Side-chain edits in a nanobody designed against a FlgD/Vpr Ig-like domain-containing protein

The target is the FlgD/Vpr Ig-like domain-containing protein of a Poribacteria bacterium: MDKIQALDSANLKPDSLTCQPRVFSPKGNAFSTHTTISFTLDQPANVSVKVYNVAGQLVEWMAQQQTFSSGKQAIRWNGRDSDGEVVATGLYIVTVTVGDQRQDKVVNVWNH

The starting nanobody, numbered sequentially like the target, is: QVQLVESGGGLVQAGGSLRLSCAASGYTSSIETTGWYRQAPGKERELVAGILFRNDSTYYADSVKGRFTISRDNAKNTVYLQMNSLKPEDTAVYYCAALAELETPSVYWGQGTQVTVSS

Backbone model:
């Protein structure tokens, strides 16, 4: 009986969420055109990765309860919303959720 | 940690000018960008101007282009927003926000300063 136990709430390693670079330019100015969202899982898990603007509106849902392996994981955000349009210059909140664990990081999309 | 303190808000007649200041203290060497946001009653908070510390590139919202100028004084760890030709629709609480590399939390907000433009 190994698959039905309540999931370990420590699946998302504490303080492992990073976004590098924090400032990026989807239109290819002097910066990288994307940010790499990285996080570490102690066990395989279903992960949601979302991006919100500062008004709290969902901009993109990068992973929707997607299964990831244990270890360091990475997903790229190219600064585009769900319609494929480059988002406005400003701050965006990247949220990684595993079960009831959540970590947030802020990135800056800079189009000028 | 970084702390931000805004100043310079107030009441001004349409067509007038104000200069807002955002003074940063603490671990200010980690700041990558500073932006001025505003929020009018019943509206979403919006970015009006930003400055990138790496090369002093600036950003302006279309609604303020040609009227507002963002600048900084590195010696004072202060970012300014010069607001000229003010209009009643510029009435809002103005916040500065700094994105800091290698900090948690990675963004810091000031408490805000009220700008009221009378017609």
């Amino acid at each position: 009986m190994d698959k039905i136990q309540a999931l370990d709430s420590a699946n998302l390693k504490p303080d492992s969420l990073t976004c590098q670079p924090r400032v990026f330019s989807p239109k290819g100015n002097a910066f990288s055109t994307h940010t790499t969202i990285s996080f570490t899982l102690d066990q395989p898990a279903n992960v949601s990765v979302k991006v919100y603007n500062v008004a709290g509106q969902l901009v993109e849902w990068m992973a929707q309860q997607q299964t990831f392996s244990s270890g360091k994981q990475a997903i790229r955000w190219n600064g585009r919303d769900s319609d494929g349009e480059v988002v406005a210059t400003g701050l965006y909140i990247v949220t990684v959720t595993v079960g009831d664990q959540r970590q947030d990081k802020v990135v800056n999309v800079w189009n000028h | 940690q970084v702390q931000l303190v805004e100043s310079g808000g107030g009441l001004v007649q349409a067509g007038g000018s104000l200069r807002l200041s955002c003074a940063a203290s603490g671990y200010t060497s980690s700041i990558e960008t500073t932006g001025w946001y505003r929020q009018a009653p019943g509206k979403e908070r919006e970015l009006v101007a930003g400055i990138l510390f790496r090369n002093d590139s600036t950003y302006y919202a279309d609604s303020v282009k040609g009227r507002f100028t963002i600048s900084r004084d590195n010696a004072k760890n202060t970012v300014y927003l010069q607001m000229n030709s003010l209009k009643p629709e510029d009435t809002a609480v103005y916040y500065c926000a700094a994105l800091a590399e290698l900090e948690t939390p990675s963004v810091y907000w000031g408490q805000g300063t009220q700008v009221t433009v009378s017609s």

All structures and effects described here come from computation and interface scoring, and none has been measured experimentally.

The first trial changes binder leucine 52 to isoleucine in CDR2, and the variant is inferior by the score. Leu52 rests against target Phe31 and Trp110, whereas the Ile52 variant cannot be placed reliably. Since the two residues are equal in size, branching nearer the backbone may fit these rings less well.

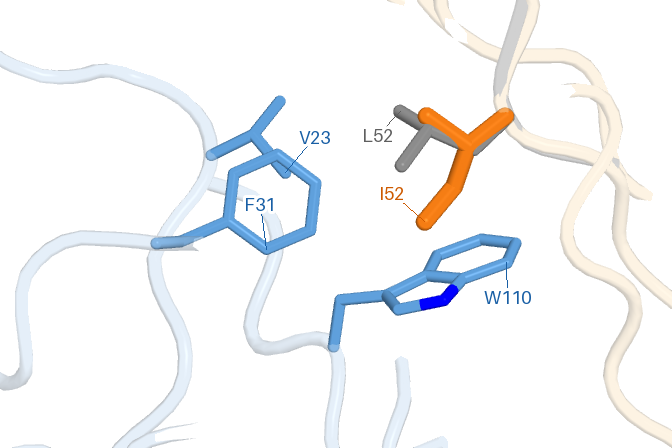
Leucine 52 (old, gray) to isoleucine (new, orange), overlaid on the earlier pose, with target Val23, Phe31 and Trp110 in blue. These views use one predicted model apiece and draw its polar contacts as dashes; the text goes by what most predictions agree on, which may be fewer bonds.

Trial 2 changes serine 106 to glycine in CDR3 and gives a predicted gain. Ser106 hydrogen bonds to target Arg22, which glycine only grazes. In exchange, the backbone of binder Ala100 bonds to Arg22, and binder Pro105 forms a main-chain hydrogen bond with target Val106. Glycine's small size and flexibility may let the loop settle against the target strand. This variant becomes the running best.

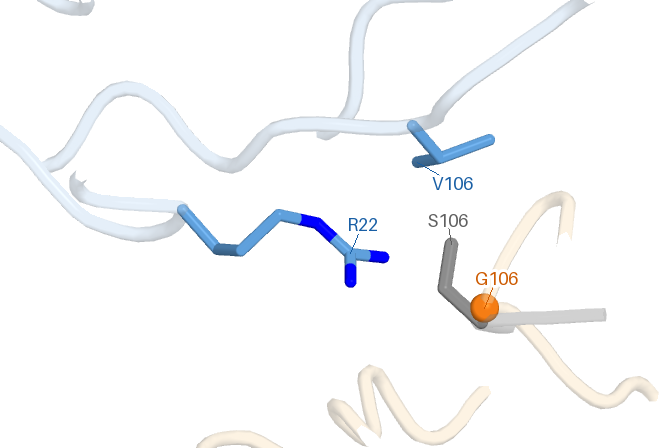
Serine 106 to glycine, with target Arg22 and Val106.

Trial 3 combines leucine 99 to glutamate with glycine 106 to glutamine, both in CDR3, for a large predicted loss. In the running best, Leu99 lies against target Arg22, Leu91 and Val106, and Gly106 skims Arg22. The variant has no dependable pose. Charge on a largely nonpolar patch or a less flexible loop could be responsible, but this trial cannot separate them.

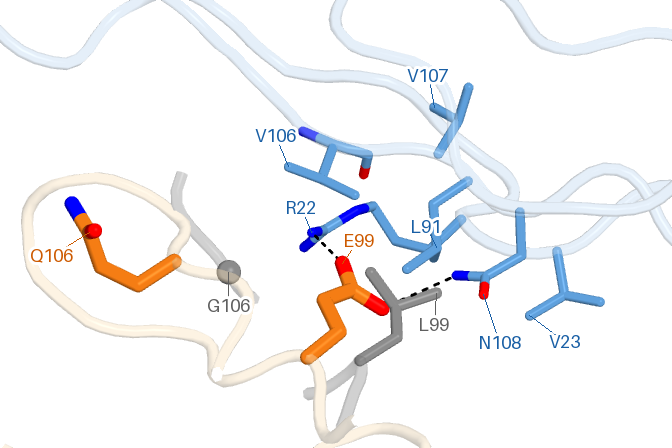
Leucine 99 to glutamate and glycine 106 to glutamine, with target Arg22, Leu91, Val106 and their neighbors.

Trial 4 pairs leucine 52 to methionine with leucine 99 to tyrosine, and is far inferior by the score. Binder Leu52 normally meets target Phe31 and Trp110, and Leu99 meets target Arg22, Leu91 and Val106. With both replaced, the binding mode is uncertain. The longer side chains may fit poorly, though neither can be blamed alone.

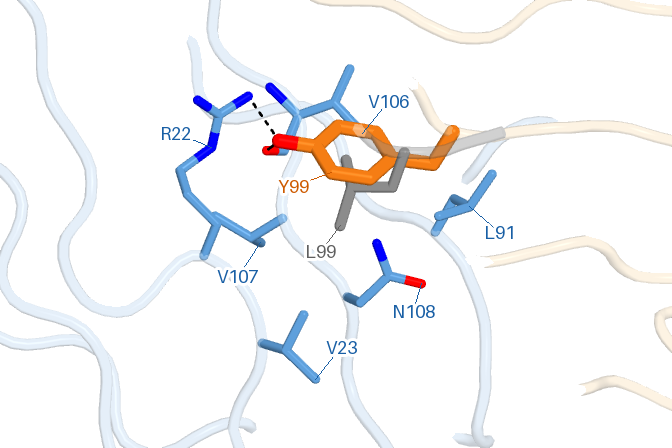
Leucine 99 to tyrosine, with target residues including Arg22, Leu91 and Val106.

In trial 5, tyrosine 59 to leucine in CDR2 is predicted to be severely damaging. Tyr59 lies against target Thr89 and Trp110, and the leucine variant yields no trustworthy complex. A flat ring may cover this surface in a way that a branched aliphatic side chain cannot.

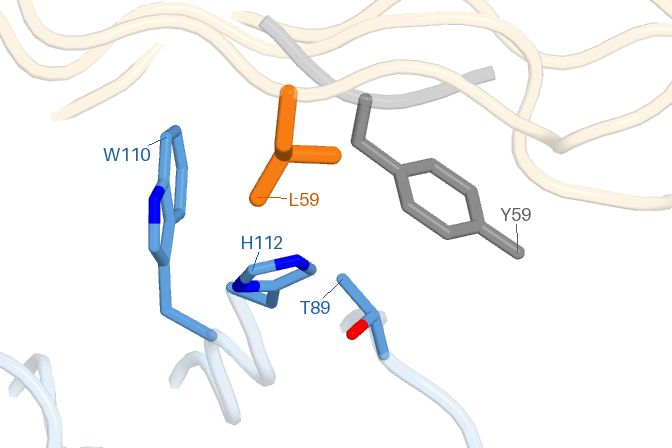
Tyrosine 59 to leucine, with target Thr89, Trp110 and His112.

Trial 6, leucine 99 to proline, brings a predicted loss. Proline still touches target Leu91 and Val106 but no longer Arg22. Binder Tyr37 loses its packing against target Leu91, and the hydrogen bonds from binder Thr104 to target Lys105 and from binder Pro105 to target Val106 disappear. Proline's constrained backbone probably shifts the rest of CDR3.

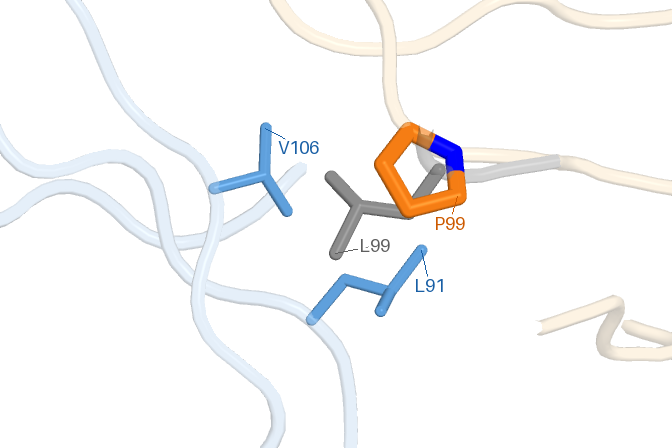
Leucine 99 to proline, with the earlier binder overlaid on the new pose beside target Leu91 and Val106.

Trial 7 changes threonine 33 to tryptophan in CDR1, which is predicted to be advantageous. Thr33 hydrogen bonds to target Asn108 and touches Trp110. Tryptophan gives up that bond but spreads across target Leu91, Asn108 and Trp110, while binder Ser57 gains a hydrogen bond to Trp110. The broad indole surface appears to outweigh the lost polar contact, and the edit joins Gly106 in the running best.

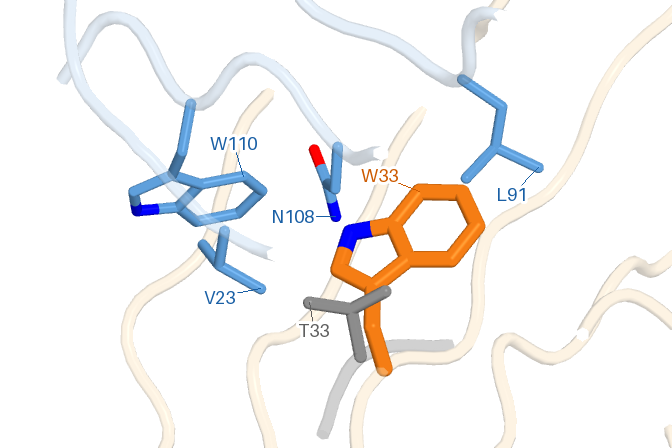
Threonine 33 to tryptophan, with target Val23, Leu91, Asn108 and Trp110.

In trial 8, serine 57 to tyrosine in CDR2 produces a large predicted loss. Ser57 supplies the new hydrogen bond to target Trp110, and the tyrosine variant cannot be docked with confidence. Its hydroxyl sits much farther from the backbone, on a ring for which there may be no room.

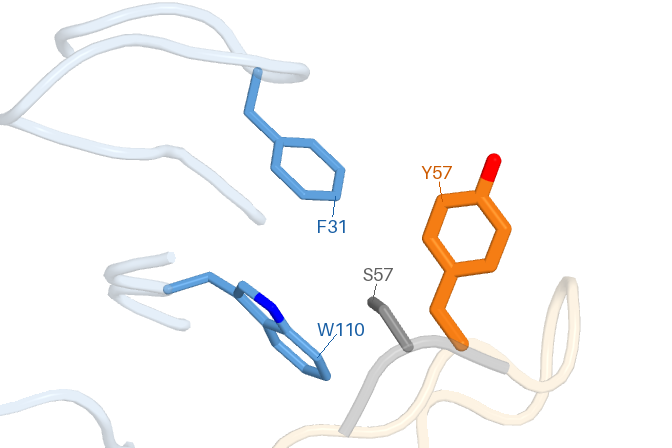
Serine 57 to tyrosine, with target Phe31 and Trp110.

Trial 9 makes the edit leucine 99 to glutamate by itself, and the result is far inferior by the score. Leu99 now contacts target Leu91 and Val106, while the Glu99 variant lacks a reliable pose. A carboxylate is probably costly to bury against these nonpolar residues, even with target Arg22 nearby.

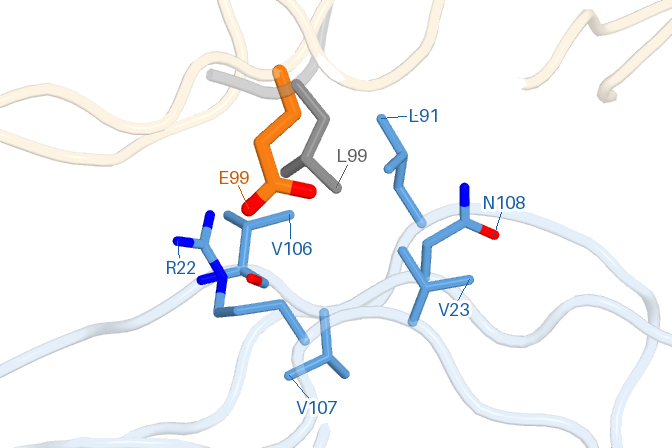
Leucine 99 to glutamate, overlaid on the earlier pose, with target residues including Arg22, Leu91 and Val106.

Trial 10, asparagine 55 to tyrosine in CDR2, is predicted to be strongly damaging. Asn55 only brushes target Phe31, and tyrosine makes fuller contact with it. However, binder Leu52 and Arg54 both lose Phe31, and binder Ser57 touches target Trp110 without its hydrogen bond. The new ring seems to displace contacts worth more than its own.

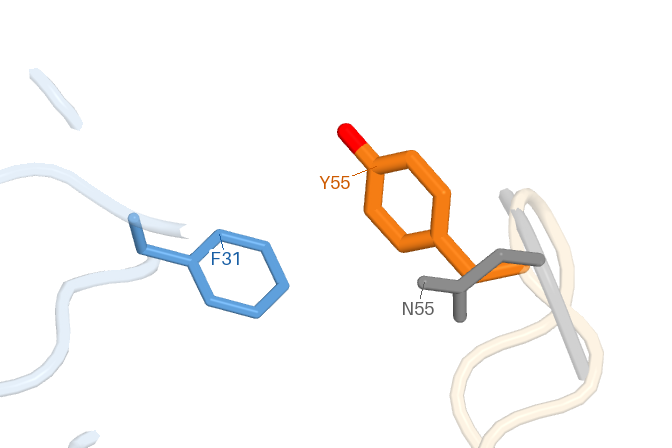
Asparagine 55 to tyrosine, with target Phe31.

Trial 11 joins glycine 50 to leucine in CDR2 with alanine 100 to glutamine in CDR3, and the predicted loss is large. Gly50 makes marginal contact with target Trp110, and the Ala100 backbone bonds to target Arg22. No convincing complex emerges for the variant. Crowding near Trp110 is plausible, but neither edit is isolated.

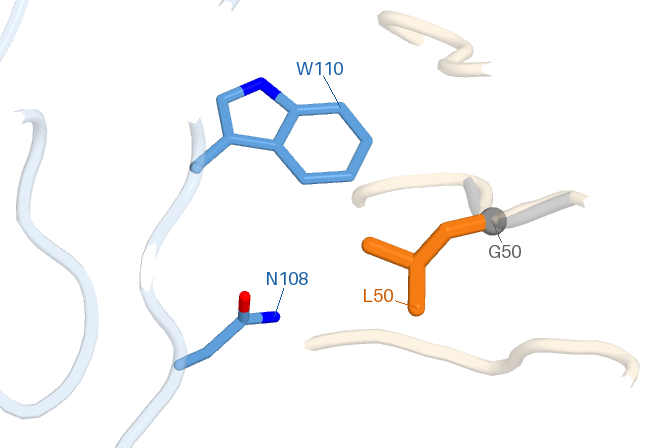
Glycine 50 to leucine, overlaid on the earlier pose, with target Asn108 and Trp110.

In trial 12, binder valine 107 to arginine in CDR3 is predicted to be tolerated, scoring about level with the running best. Valine touches target Val106, whereas arginine finds no lasting partner. Binder Thr104 and Pro105 lose their hydrogen bonds to target Lys105 and Val106. New packing of binder Leu99 against target Val107 and binder Tyr108 against target Leu91 may compensate. The edit is not carried forward.

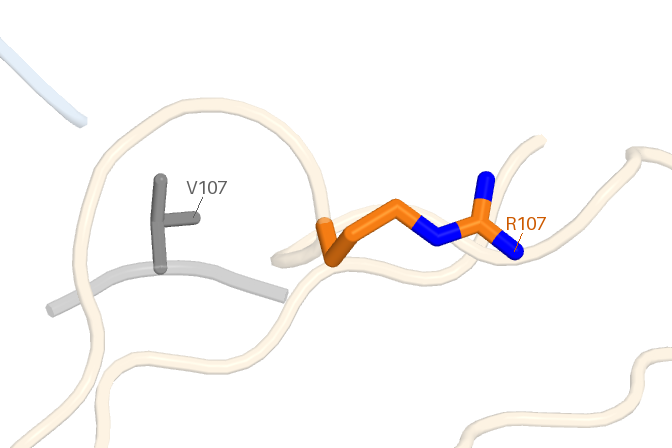
Valine 107 to arginine, with the earlier binder overlaid on the new pose and no target residue near enough to draw.

Trial 13 changes glycine 106 to glutamine alone and gives a large predicted loss. Glycine lightly touches target Arg22, and glutamine has no stable contact. Binder Glu32 and Glu101 gain salt bridges to Arg22, and binder Val107 reaches target Leu91. Yet binder Ser57, Thr58 and Ala100 lose hydrogen bonds to target Trp110, His112 and Arg22, respectively. As serine also trails glycine, a side chain here may disturb how the binder seats.

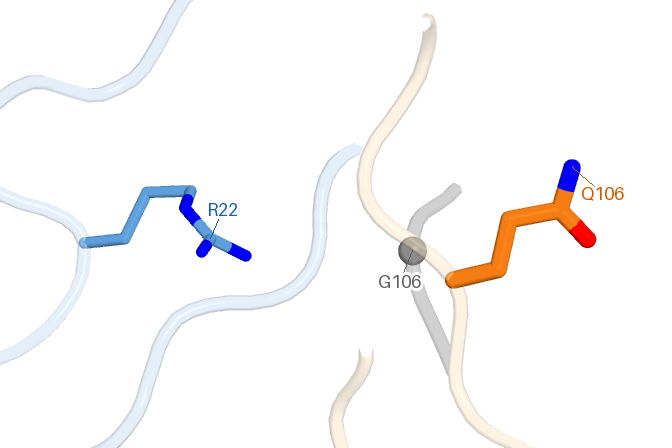
Glycine 106 to glutamine, with target Arg22.

Trial 14, glycine 50 to aspartate, is far inferior by the score. Gly50 sits at the edge of contact with target Trp110, and the variant's placement is unresolved. Added bulk, buried charge or both may be at fault, and a shortage of space would also fit the earlier variant containing Leu50.

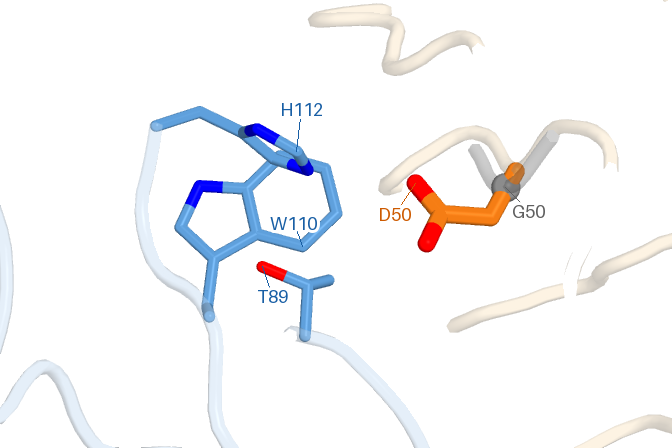
Glycine 50 to aspartate, with target Thr89, Trp110 and His112.

In trial 15, arginine 54 to lysine in CDR2 is predicted to be damaging. Arg54 lies against target Phe31, which lysine scarcely reaches, and the bond from binder Ser57 to target Trp110 is lost. The charge is unchanged, so arginine's flat guanidinium group is probably what suits the ring.

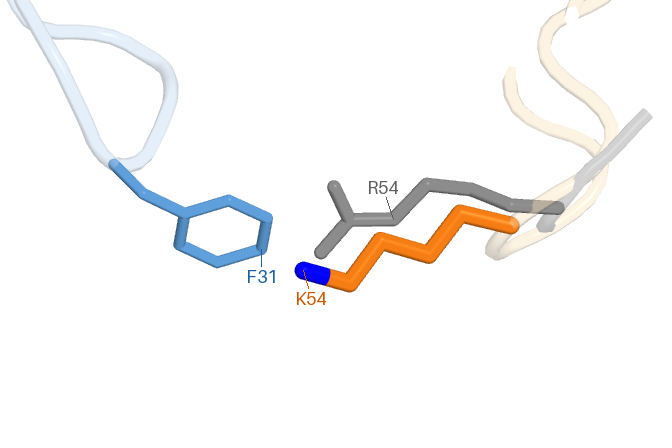
Arginine 54 to lysine, with target Phe31.

Trial 16 changes tryptophan 33 to methionine, and a large predicted loss follows. Trp33 spans target Leu91, Asn108 and Trp110, but the methionine variant has no well-defined pose. Nonpolar character alone seems insufficient, as a thin, flexible chain lacks the indole's rigid face.

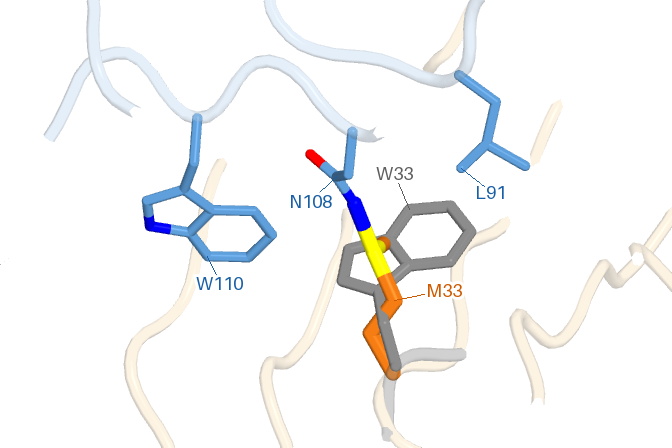
Tryptophan 33 to methionine, with target Leu91, Asn108 and Trp110.

Trial 17 combines tyrosine 59 to histidine in CDR2 with threonine 104 to glycine in CDR3, and is far superior by the score. His59 keeps the ring contacts with target Thr89 and Trp110, and Gly104 replaces threonine's hydrogen bond to target Lys105 with one from its backbone. The backbone of binder Leu102 also bonds to Lys105, and binder Glu101 forms a salt bridge with target Arg22.

The gain comes although binder Glu103 approaches the like-charged target Asp15, binder Ser57 and Thr58 lose their bonds to target Trp110 and His112, and binder Leu99 leaves target Leu91. A more pliable CDR3 may contribute, but neither edit can be credited separately. Both enter the running best.

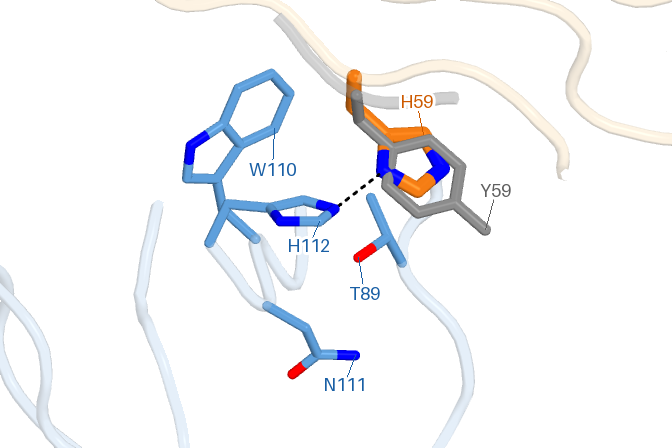
Tyrosine 59 to histidine, with target Thr89, Trp110, Asn111 and His112.

Trial 18 pairs arginine 54 to lysine with glycine 104 to asparagine, for a predicted loss. Lys54 gives up arginine's contact with target Phe31. Asn104 bonds to target Lys105, as glycine does, and adds a bond to the target Leu17 backbone. Binder Glu103 is no longer close to target Asp15, but binder Pro105 loses a backbone bond to target Arg22. Because Lys54 is unfavorable alone in trial 15, the effect of Asn104 remains unclear.

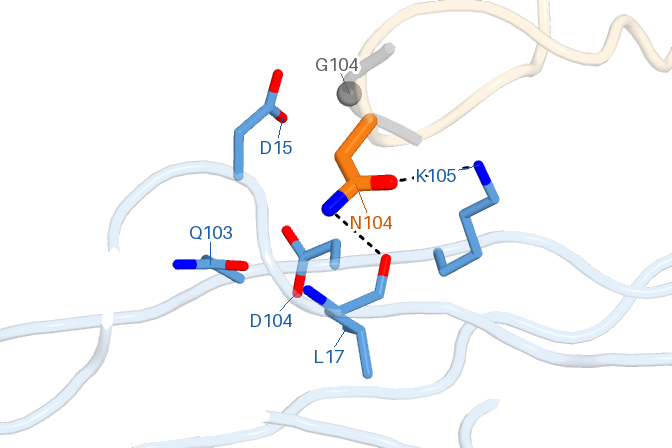
Glycine 104 to asparagine, with target Asp15, Leu17, Gln103, Asp104 and Lys105.

In trial 19, leucine 52 to asparagine is inferior by the score. Leucine contacts target Val23, Phe31 and Trp110, while asparagine retains only Trp110. The salt bridge from binder Glu101 to target Arg22 also disappears. A polar amide is probably a poor match for this hydrophobic cluster.

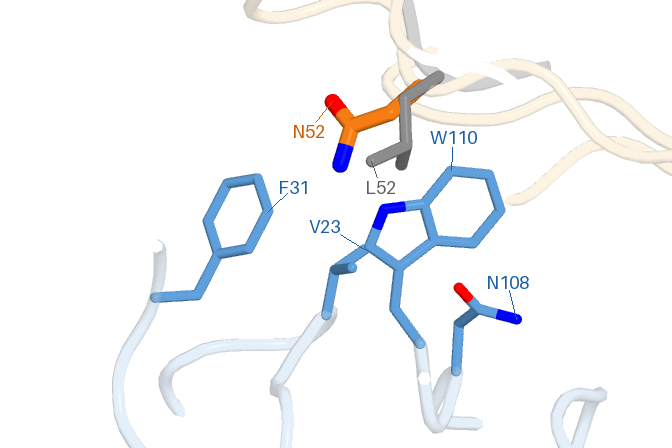
Leucine 52 to asparagine, with target Val23, Phe31, Asn108 and Trp110.

The best design overall comes from trial 17 and is far superior to the start by the score. It carries threonine 33 to tryptophan, tyrosine 59 to histidine, threonine 104 to glycine and serine 106 to glycine: QVQLVESGGGLVQAGGSLRLSCAASGYTSSIEWTGWYRQAPGKERELVAGILFRNDSTHYADSVKGRFTISRDNAKNTVYLQMNSLKPEDTAVYYCAALAELEGPGVYWGQGTQVTVSS

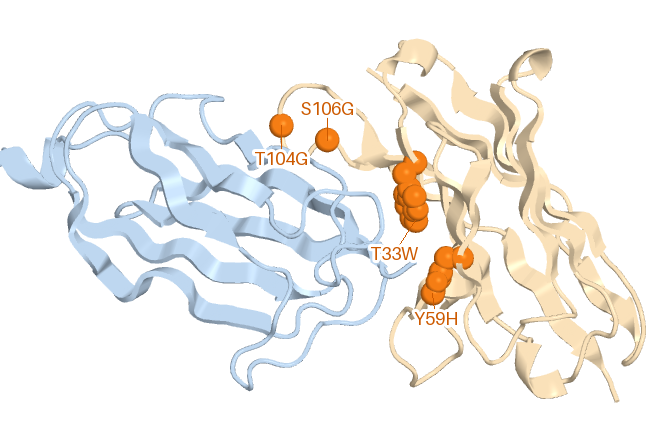
The final complex, with the target in pale blue, the binder in pale orange and the side chains that differ from the start as orange spheres.

Against this target, the predictions favor closely fitted packing around its Trp110 and Phe31. On the binder, that means a broad indole at 33, leucine at 52, arginine over lysine at 54, and a ring at 59, where histidine is tested only together with Gly104. Leucine is favored at binder position 99, beside target Val106 and Arg22. Binder framework residues Tyr37, Glu44, Leu47 and Trp109 cover the patch around target Val54, Ala55, Thr89 and Leu91, although no edit probes them.

In CDR3, the predictions favor glycine at 106, and possibly at 104, in a loop whose backbone bonds to target Arg22, Lys105 and Val106 while binder Glu101 pairs with Arg22. They disfavor glutamate or proline at binder position 99, glutamine at 106, methionine at 33, aspartate at 50, isoleucine or asparagine at 52, and tyrosine at 55 or 57. A new ring contact or salt bridge can accompany a predicted loss, so each is best weighed against the contacts it displaces.